The target is the antitoxin HigA from Bacteroidales, or possibly one domain of it. The site spans an extended stretch near its N-terminus and the neighboring helices and loops, and the binder is a nanobody, numbered sequentially along its chain.

Target sequence: MNTQTRHFFDPAKLPAVYHPGETLYEKLQEMGMEVKEFATKISIPEEVIVSVIKGQGSITPKMAETFEMITKIPAYMWLRHQKSYDDFIARKKTSL

Starting nanobody: EVQLVESGGGLVQAGGSLRLFCAASGFPVRYYTMAWLRQAPGKRREWVALINSAGVTNYADSVKDRFTISRDNAKNTVSLQMNSLKPEDTAIYFCARVRRSLPDLWGQGTQVTVSS

Folding the sequences together gives this model.
């Protein structure tokens, strides 16, 4: 039941880039870590982390470094995802 | 346990409208990209609409301007309003939770049949 590869799905048709805060939330859930605990560990105000998780705030280079320390996802990957998302939003605004 | 349950499908005439609902339990929809997919008989399952955690939406070209995805975080539901329906919209429609690269959870689906 835990394999989903039998469904016909074409990944090349995926239309949008997630906000990287969704990945952060998913990773914290996997680690069993509450957002408040995470914010304390990296010395960033909880409300800033919550804004990222809600898709409102952006991941800065300083944040990306601290996210790597806890999540083990490299800082450059956080920043690339943020850039990709920002580019998607910019295109969406200009296209209609 | 995490679960998605779709509802609202049925038989409708071409040009008509239908609204689908998706009830999520076991996780909050507000933190995820949620999606509607569909699958016609013998065809691949395809994207229809999505709404990300920030409320930004995107649509397949074939349904753009006819379908609207929305989310109610308080009720933990996702909806799909379908207007100007065509026979080619006939399919089983699935609500899905999307993680980084793939839908990792979806329900049993709800049948939408559009007659000419």
């Amino acid at each position: 039941m835990n394999t989903q590869t039998r469904h016909f799905f074409d990944p090349a048709k995926l239309p949008a880039v997630y906000h990287p805060g969704e990945t952060l939330y998913e990773k914290l859930q996997e680690m069993g870590m509450e957002v408040k605990e995470f914010a304390t560990k990296i010395s960033i105000p909880e409300e800033v982390i919550v804004s990222v998780i809600k898709g409102q705030g952006s991941i800065t280079p300083k944040m990306a470094e601290t996210f790597e320390m806890i999540t083990k996802i490299p800082a450059y990957m956080w920043l690339r995802h943020q850039k990709s998302y920002d580019d998607f939003i910019a295109r969406k605004k200009t296209s209609l | 346990e995490v679960q998605l349950v779709e509802s609202g499908g049925g038989l409708v005439q071409a040009g008509g409208s239908l609204r689908l609902f998706c009830a999520a339990s076991g996780f909050p929809v507000r933190y995820y990209t949620m999606a509607w997919l569909r699958q016609a008989p013998g065809k691949r399952r395809e994207w229809v609409a999505l709404i990300n955690s920030a409320g930004v939406t995107n649509y397949a070209d074939s349904v753009k301007d006819r379908f609207t995805i929305s989310r109610d975080n308080a009720k933990n539901t996702v909806s799909l309003q379908m207007n100007s329906l065509k026979p080619e919209d006939t399919a089983i429609y699935f609500c899905a939770r999307v993680r980084r690269s793939l839908p990792d959870l979806w329900g049993q689906g709800t049948q939408v049949t559009v007659s000419s």

All structures here are computed, and every outcome comes from comparing predicted interfaces, not from measurement. Each design adds edits to the best nanobody so far, the incumbent.

The first edit is Y31F in CDR1, where binder Tyr31 rests against target Tyr25 and Ile53. The predicted affinity of the variant comes out behind the starting design's. It has no reliable placement, so its contacts cannot be read. Only a hydroxyl is removed, which suggests that this group matters, although no hydrogen bond to the target accounts for it.

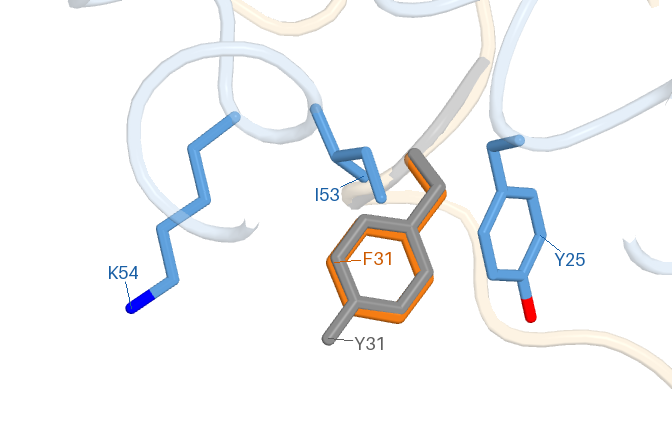
Y31F, laid onto the earlier pose near target Tyr25, Ile53 and Lys54, with the old side chain gray, the new one orange and target residues blue. Only one of the repeated predictions is pictured each time, with dashes for its possible hydrogen bonds; the description keeps to bonds found in a majority of the models.

Y31F+R99M+R100P adds edits in CDR3, where binder Arg99 lies against target Glu26 and binder Arg100 grazes target Tyr18 and Glu26. In the model, the combination seems unfavorable to binding. The pose is uncertain, and since Y31F already loses alone, little can be said about the other edits.

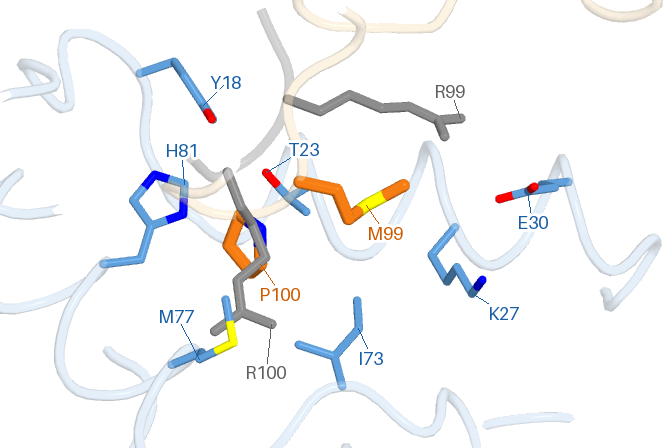
R100P and R99M, with target residues including Tyr18, Thr23 and Lys27.

L50W+N52K+V56L alters CDR2. Binder Leu50 contacts target Pro15, binder Asn52 hydrogen-bonds to target Tyr85, and binder Val56 meets target Ile89 and Lys92. These edits appear to impair predicted binding. No trustworthy complex emerges. All the replacements are larger, so crowding is a possible cause.

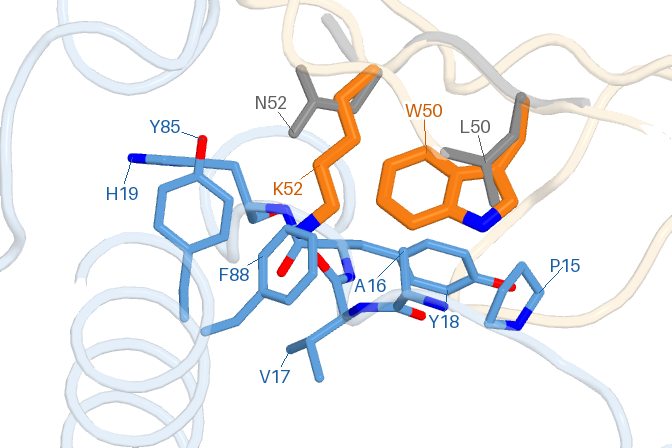
N52K and L50W, laid onto the earlier pose near target Pro15 through His19, Tyr85 and Phe88.

S53R+V56A+S101K is evaluated next. Binder Ser53 hydrogen-bonds to target Glu22 through both side chain and backbone, binder Val56 sits against target Ile89 and Lys92, and binder Ser101 brushes target Leu14 and Tyr18. The result is a looser predicted binder than the incumbent. Its placement is doubtful. Arginine could pair with glutamate, but may be too long for the serine's niche.

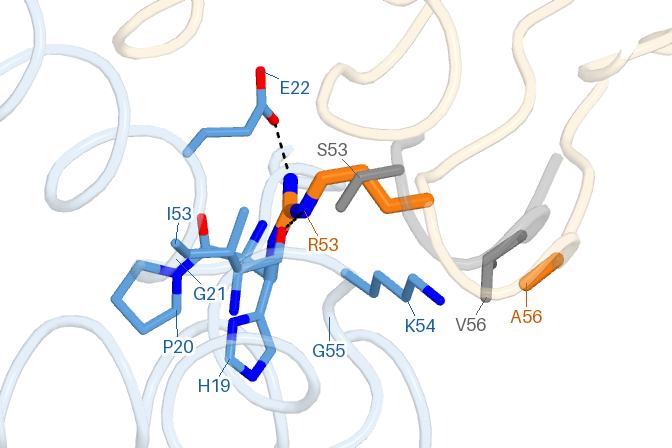
S53R and V56A, with target residues including Glu22, Ile53, Lys54 and Gly55.

R99M alone replaces the binder arginine lying against target Glu26. The predicted interaction suffers. The model finds no dependable pose. Losing a positive charge beside a glutamate may be costly in this version of CDR3.

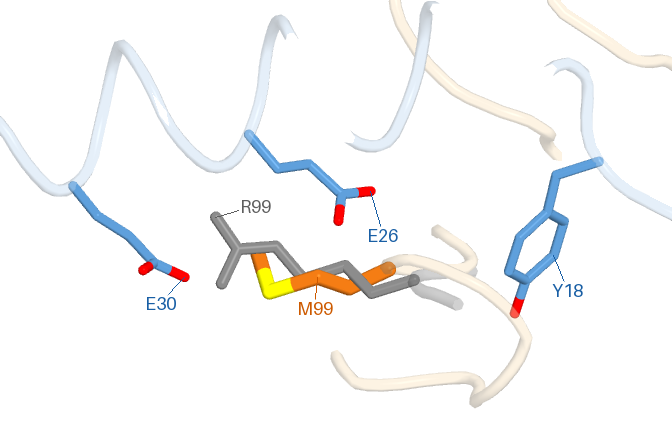
R99M, laid onto the earlier pose near target Tyr18, Glu26 and Glu30.

Y31F+N58Q edits binder Tyr31, next to target Tyr25 and Ile53, and lengthens CDR2 Asn58, which only skims target Pro15 and Phe88. The computed affinity falls behind the incumbent's. The pose is again unresolved, and Y31F could explain the loss by itself.

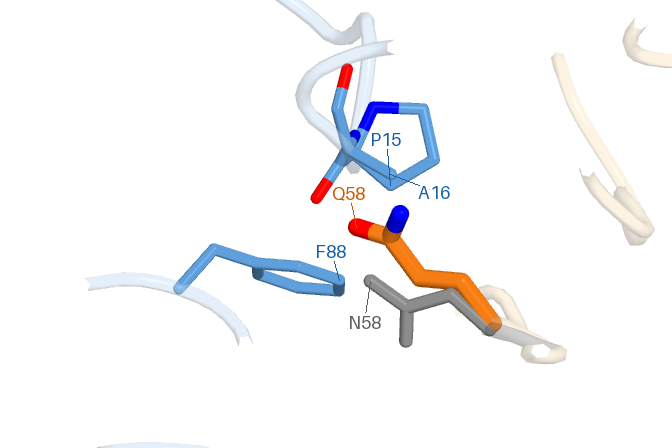
N58Q, laid onto the earlier pose near target Pro15, Ala16 and Phe88.

In P28A+V98N+R99Y, binder Pro28 of CDR1 starts in faint contact with target Tyr25, binder Val98 has no steady partner, and binder Arg99 meets target Glu26. Placed in the incumbent, the set seems unfavorable to predicted binding. With no reliable complex, the cause stays open. Removing a proline and a valine could loosen the loops, and the charge at 99 is lost again.

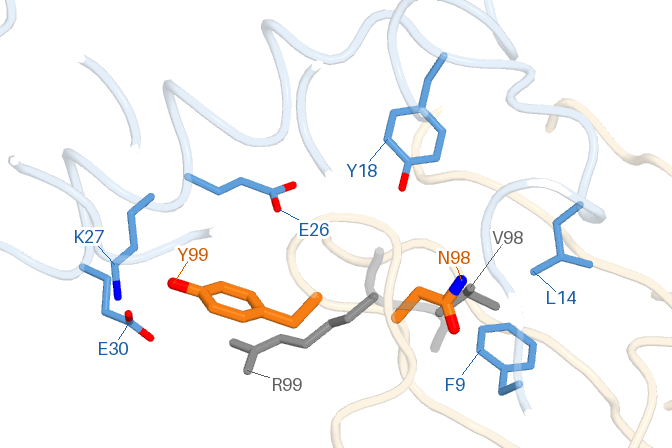
R99Y and V98N, with target residues including Leu14, Tyr18 and Glu26.

T57V edits CDR2 Thr57, whose backbone hydrogen-bonds to target Lys92. It appears to impair modelled binding. The variant cannot be placed with confidence. Valine keeps both the backbone groups and the branched shape, so the contact does not explain the loss; the hydroxyl may support the loop itself.

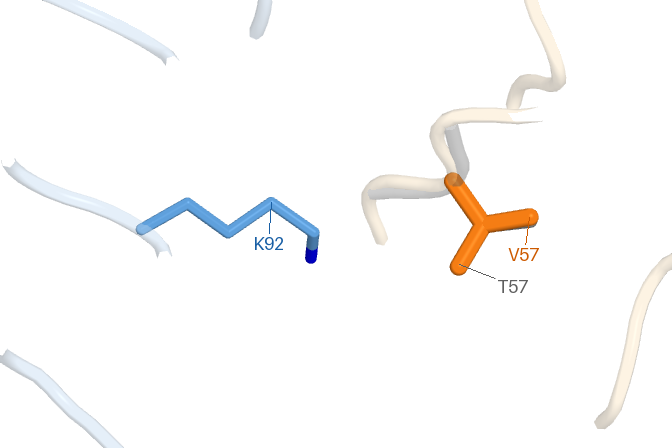
T57V, laid onto the earlier pose near target Lys92.

N58Q+R99M+L102G is evaluated next. Binder Asn58 skims target Pro15 and Phe88, binder Arg99 meets target Glu26, and CDR3 Leu102 rests on target Phe9. The result is predicted to bind far more tightly and becomes the incumbent. Binder Gln58 now lies against target Phe88, binder Met99 keeps the contact with target Glu26, and binder Gly102 hardly reaches target Phe9. Binder Ser53 gains hydrogen bonds to the backbone of target Lys54 and Gly55. Glycine may let CDR3 settle differently while glutamine adds reach, but no edit can be credited separately. R99M lost alone, so its effect may depend on its neighbors.

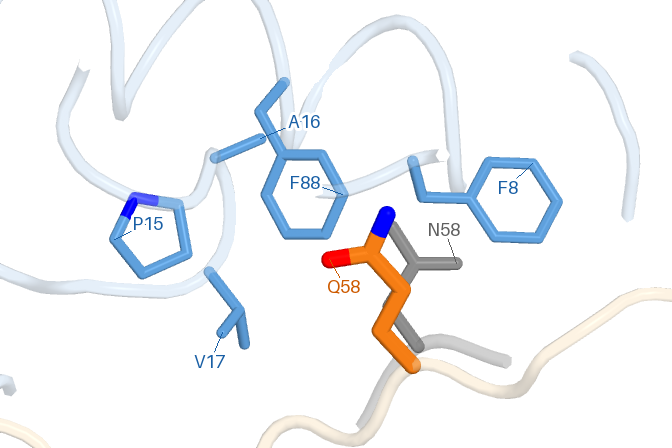
N58Q, with target residues including Pro15, Ala16, Val17 and Phe88.

Y31F+N52D+G102R follows. Binder Tyr31 contacts target Tyr25 and Ile53, binder Asn52 hydrogen-bonds to target Tyr85 and the Val17 backbone, and binder Gly102 is just within reach of target Phe9. The predicted interaction suffers badly, and the pose shifts. Binder Phe31 keeps its neighbors, and binder Arg102 only grazes target Leu14. Binder Asp52 retains target Tyr85 but loses the backbone bond and sits near target Glu22, while binder Ser53 loses its recently gained bonds. Trading a hydrogen-bond donor for a repelling charge plausibly contributes.

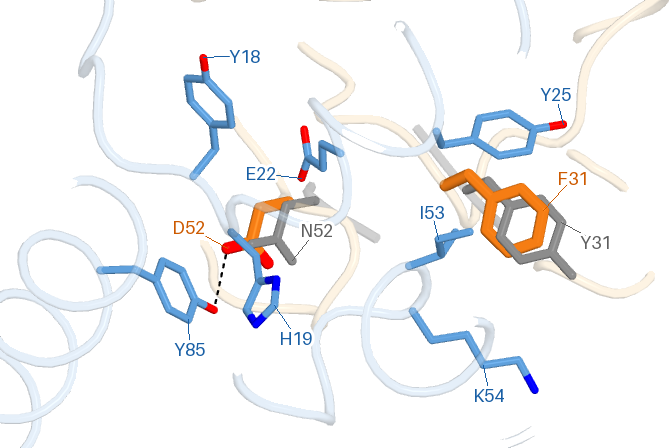
Y31F and N52D, with target residues including Glu22, Tyr25, Ile53 and Tyr85.

R30E+A54G edits CDR1 and CDR2. Binder Arg30, close to the like-charged target Lys54 at the start, now has no steady contact. Binder Ala54 touches target Gly55 and shares a backbone hydrogen bond with target Lys54. The predicted affinity comes out far ahead, and both edits carry forward. In a shifted pose, binder Glu30 forms a salt bridge with target Lys54, binder Tyr31 also reaches that lysine, and binder Gly54 keeps the backbone bond. Charge complementarity is a likely reason, though the missing methyl may also ease the fit.

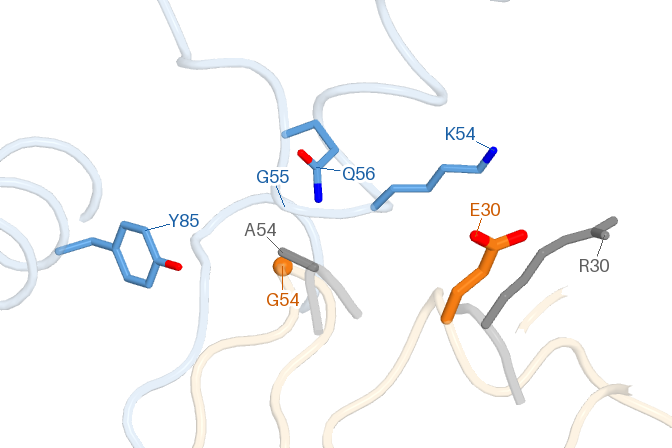
A54G and R30E, with target Lys54, Gly55, Gln56 and Tyr85.

E30D+N52I+S101L edits the binder glutamate paired with target Lys54, the binder asparagine bonded to target Val17 and Tyr85, and a binder serine that brushes target Pro11. The set seems strongly unfavorable to predicted binding. Binder Asp30 keeps the salt bridge, and binder Leu101 remains peripheral. Binder Ile52 contacts target Tyr18 and Phe88 but makes neither hydrogen bond, and binder Ser53 and Gln58 lose bonds to the target backbone. Disruption of this polar network is the likeliest cause.

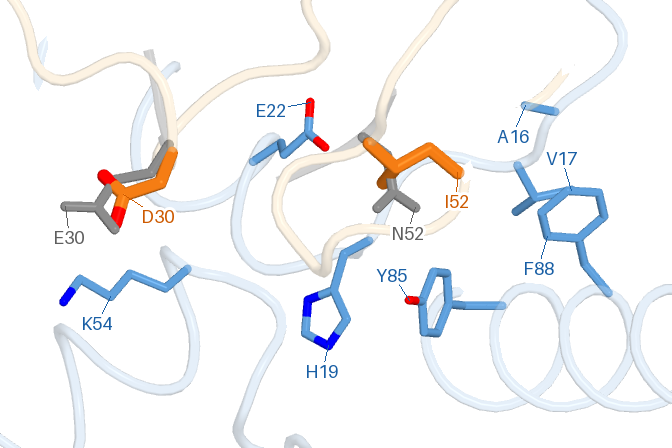
N52I and E30D, with target residues including Val17, Glu22, Lys54 and Tyr85.

In Y31I+R100S+G102N, binder Tyr31 starts against target Tyr25, Ile53 and Lys54, binder Arg100 against target Tyr18 and Thr23, and binder Gly102 at the edge of target Pro11. The edits appear to impair predicted binding severely. No credible pose remains. Shrinking the side chains at 31 and 100 may remove too much contact surface.

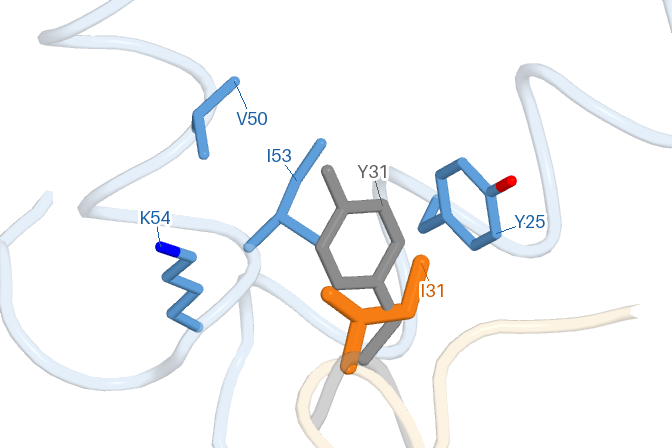
Y31I, laid onto the earlier pose near target Tyr25, Val50, Ile53 and Lys54.

L50V+R100N is evaluated next, shortening binder Leu50, which covers target Pro15 and Ala16, and binder Arg100, which meets target Tyr18 and Thr23. The result is a looser predicted binder. Binder Val50 exchanges target Pro15 for Leu14, and binder Asn100 hydrogen-bonds to target Thr23 and Glu26 but leaves Tyr18. Binder Gln58 loses its bond to the target Val17 backbone, and binder Met99 its backbone bond to target Tyr18. The new polar contacts apparently do not repay these losses.

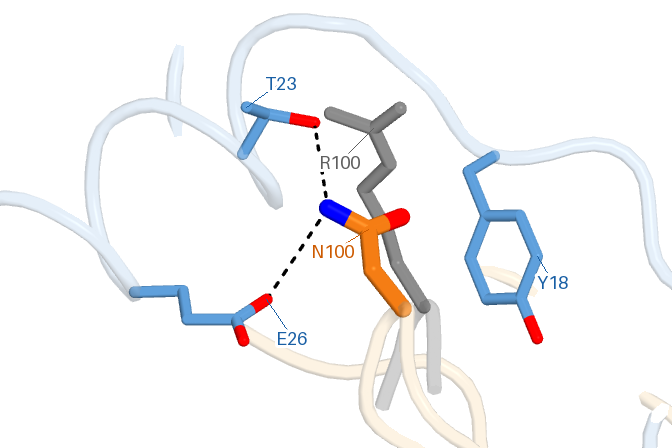
R100N, with target Tyr18, Thr23 and Glu26.

R100P alone replaces the same binder arginine beside target Tyr18 and Thr23. The predicted interaction benefits, and this design becomes the incumbent. Binder Pro100 nestles among target Tyr18, Glu22, Thr23 and Glu26, and binder Ser101 gains side-chain and backbone hydrogen bonds to that Glu26. The compact ring probably fills the hollow and holds the serine in position. The edit's earlier appearance, in a losing combination with Y31F and R99M, did not reveal this.

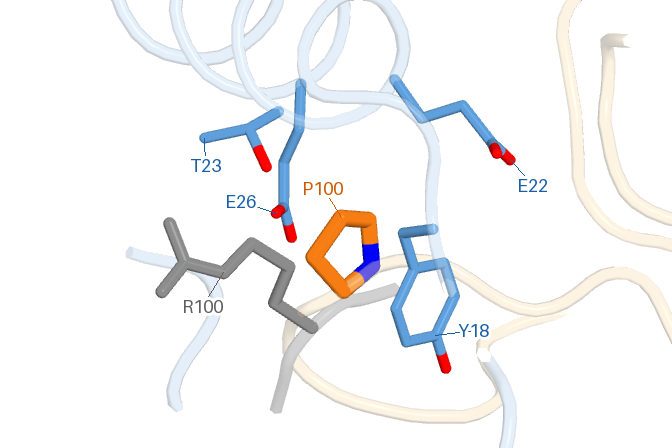
R100P, with target Tyr18, Glu22, Thr23 and Glu26.

Y31W+G102R enlarges binder Tyr31, against target Tyr25, Ile53 and Lys54, and binder Gly102, now without a steady partner. The computed affinity comes out behind the incumbent's. Binder Trp31 keeps those contacts and adds target Val35 and Val50, binder Arg102 only brushes target Pro11 and Glu26, and binder Pro100 loses target Thr23. The contacts do not clearly explain the loss, though a side chain at 102 may disturb CDR3.

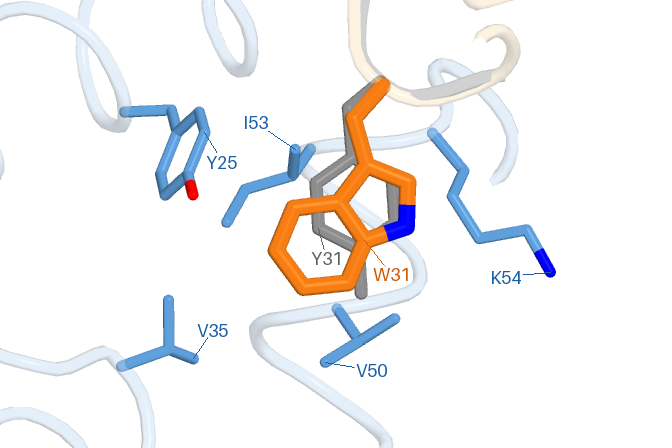
Y31W, with target Tyr25, Val35, Val50, Ile53 and Lys54.

Y32L+P100Q+S101E edits binder Tyr32, which lies against target Tyr25 and hydrogen-bonds to target Gln29, binder Pro100 in its hollow, and binder Ser101, bonded to target Glu26. In the model, the set seems unfavorable to binding. Binder Leu32 keeps only target Tyr25, binder Gln100 makes just a backbone bond to target Glu26, and binder Glu101 has no steady contact, perhaps repelled by that glutamate. CDR2 also loses contacts, so the cost is probably shared.

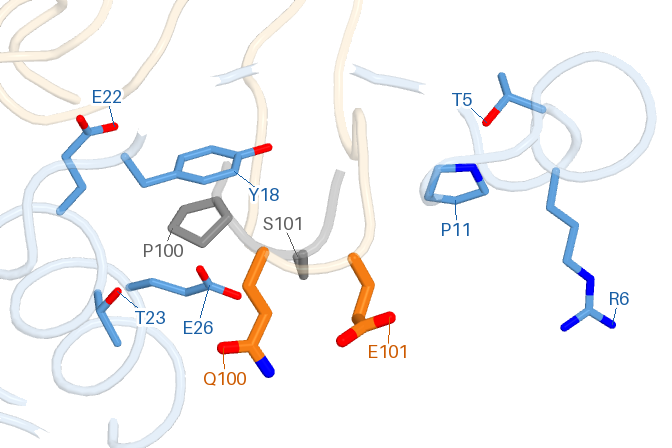
P100Q and S101E, with target residues including Tyr18, Glu22, Thr23 and Glu26.

The best design overall is R30E+A54G+N58Q+R99M+R100P+L102G. It has a confidently modelled interface and is predicted to bind far better than the start.

Final nanobody: EVQLVESGGGLVQAGGSLRLFCAASGFPVEYYTMAWLRQAPGKRREWVALINSGGVTQYADSVKDRFTISRDNAKNTVSLQMNSLKPEDTAIYFCARVMPSGPDLWGQGTQVTVSS

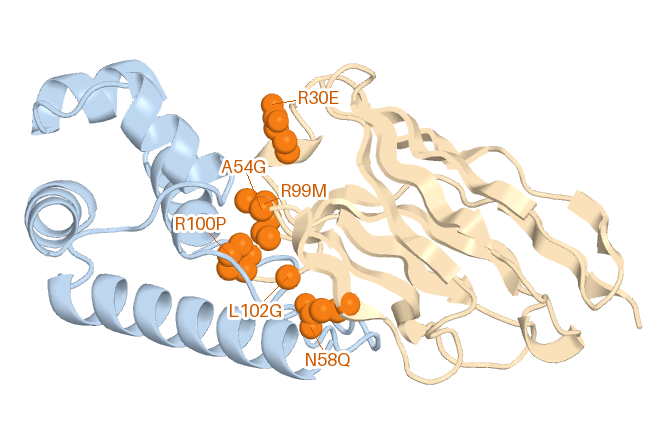
The whole final complex, with the target pale blue, the binder pale orange and side chains that differ from the start as orange spheres.

In CDR1, the predictions favor an acidic residue at binder position 30 facing target Lys54, and tyrosines at 31 and 32 around target Tyr25. Binder Thr33 and Ser53 supply hydrogen bonds to target Glu22. Through CDR2, they favor small or neutral polar residues: Asn52 for target Val17 and Tyr85, Ser53 and Gly54 for the target backbone around Lys54, Thr57 beside target Lys92, and Gln58 for the backbone of target Pro15 and Val17. Binder Trp47 and Leu50 cover the nonpolar stretch from target Leu14 to Ala16, and binder Val56 meets target Ile89. In CDR3, they favor proline at 100 beside target Tyr18 and serine at 101 for target Glu26, with Met99 and Gly102 supported only in combination.

The predictions argue against removing the hydroxyl at binder position 31 or 57, both tested alone in the starting design. Less certainly, since these edits came in groups, they disfavor replacing binder Asn52, placing acids near target Glu22 or Glu26, and adding bulk in CDR2 at 50 to 53 or in CDR3 at 102. Extra contacts are not enough by themselves, and the favored designs keep a close, hydrogen-bonded fit to the target's exposed backbone.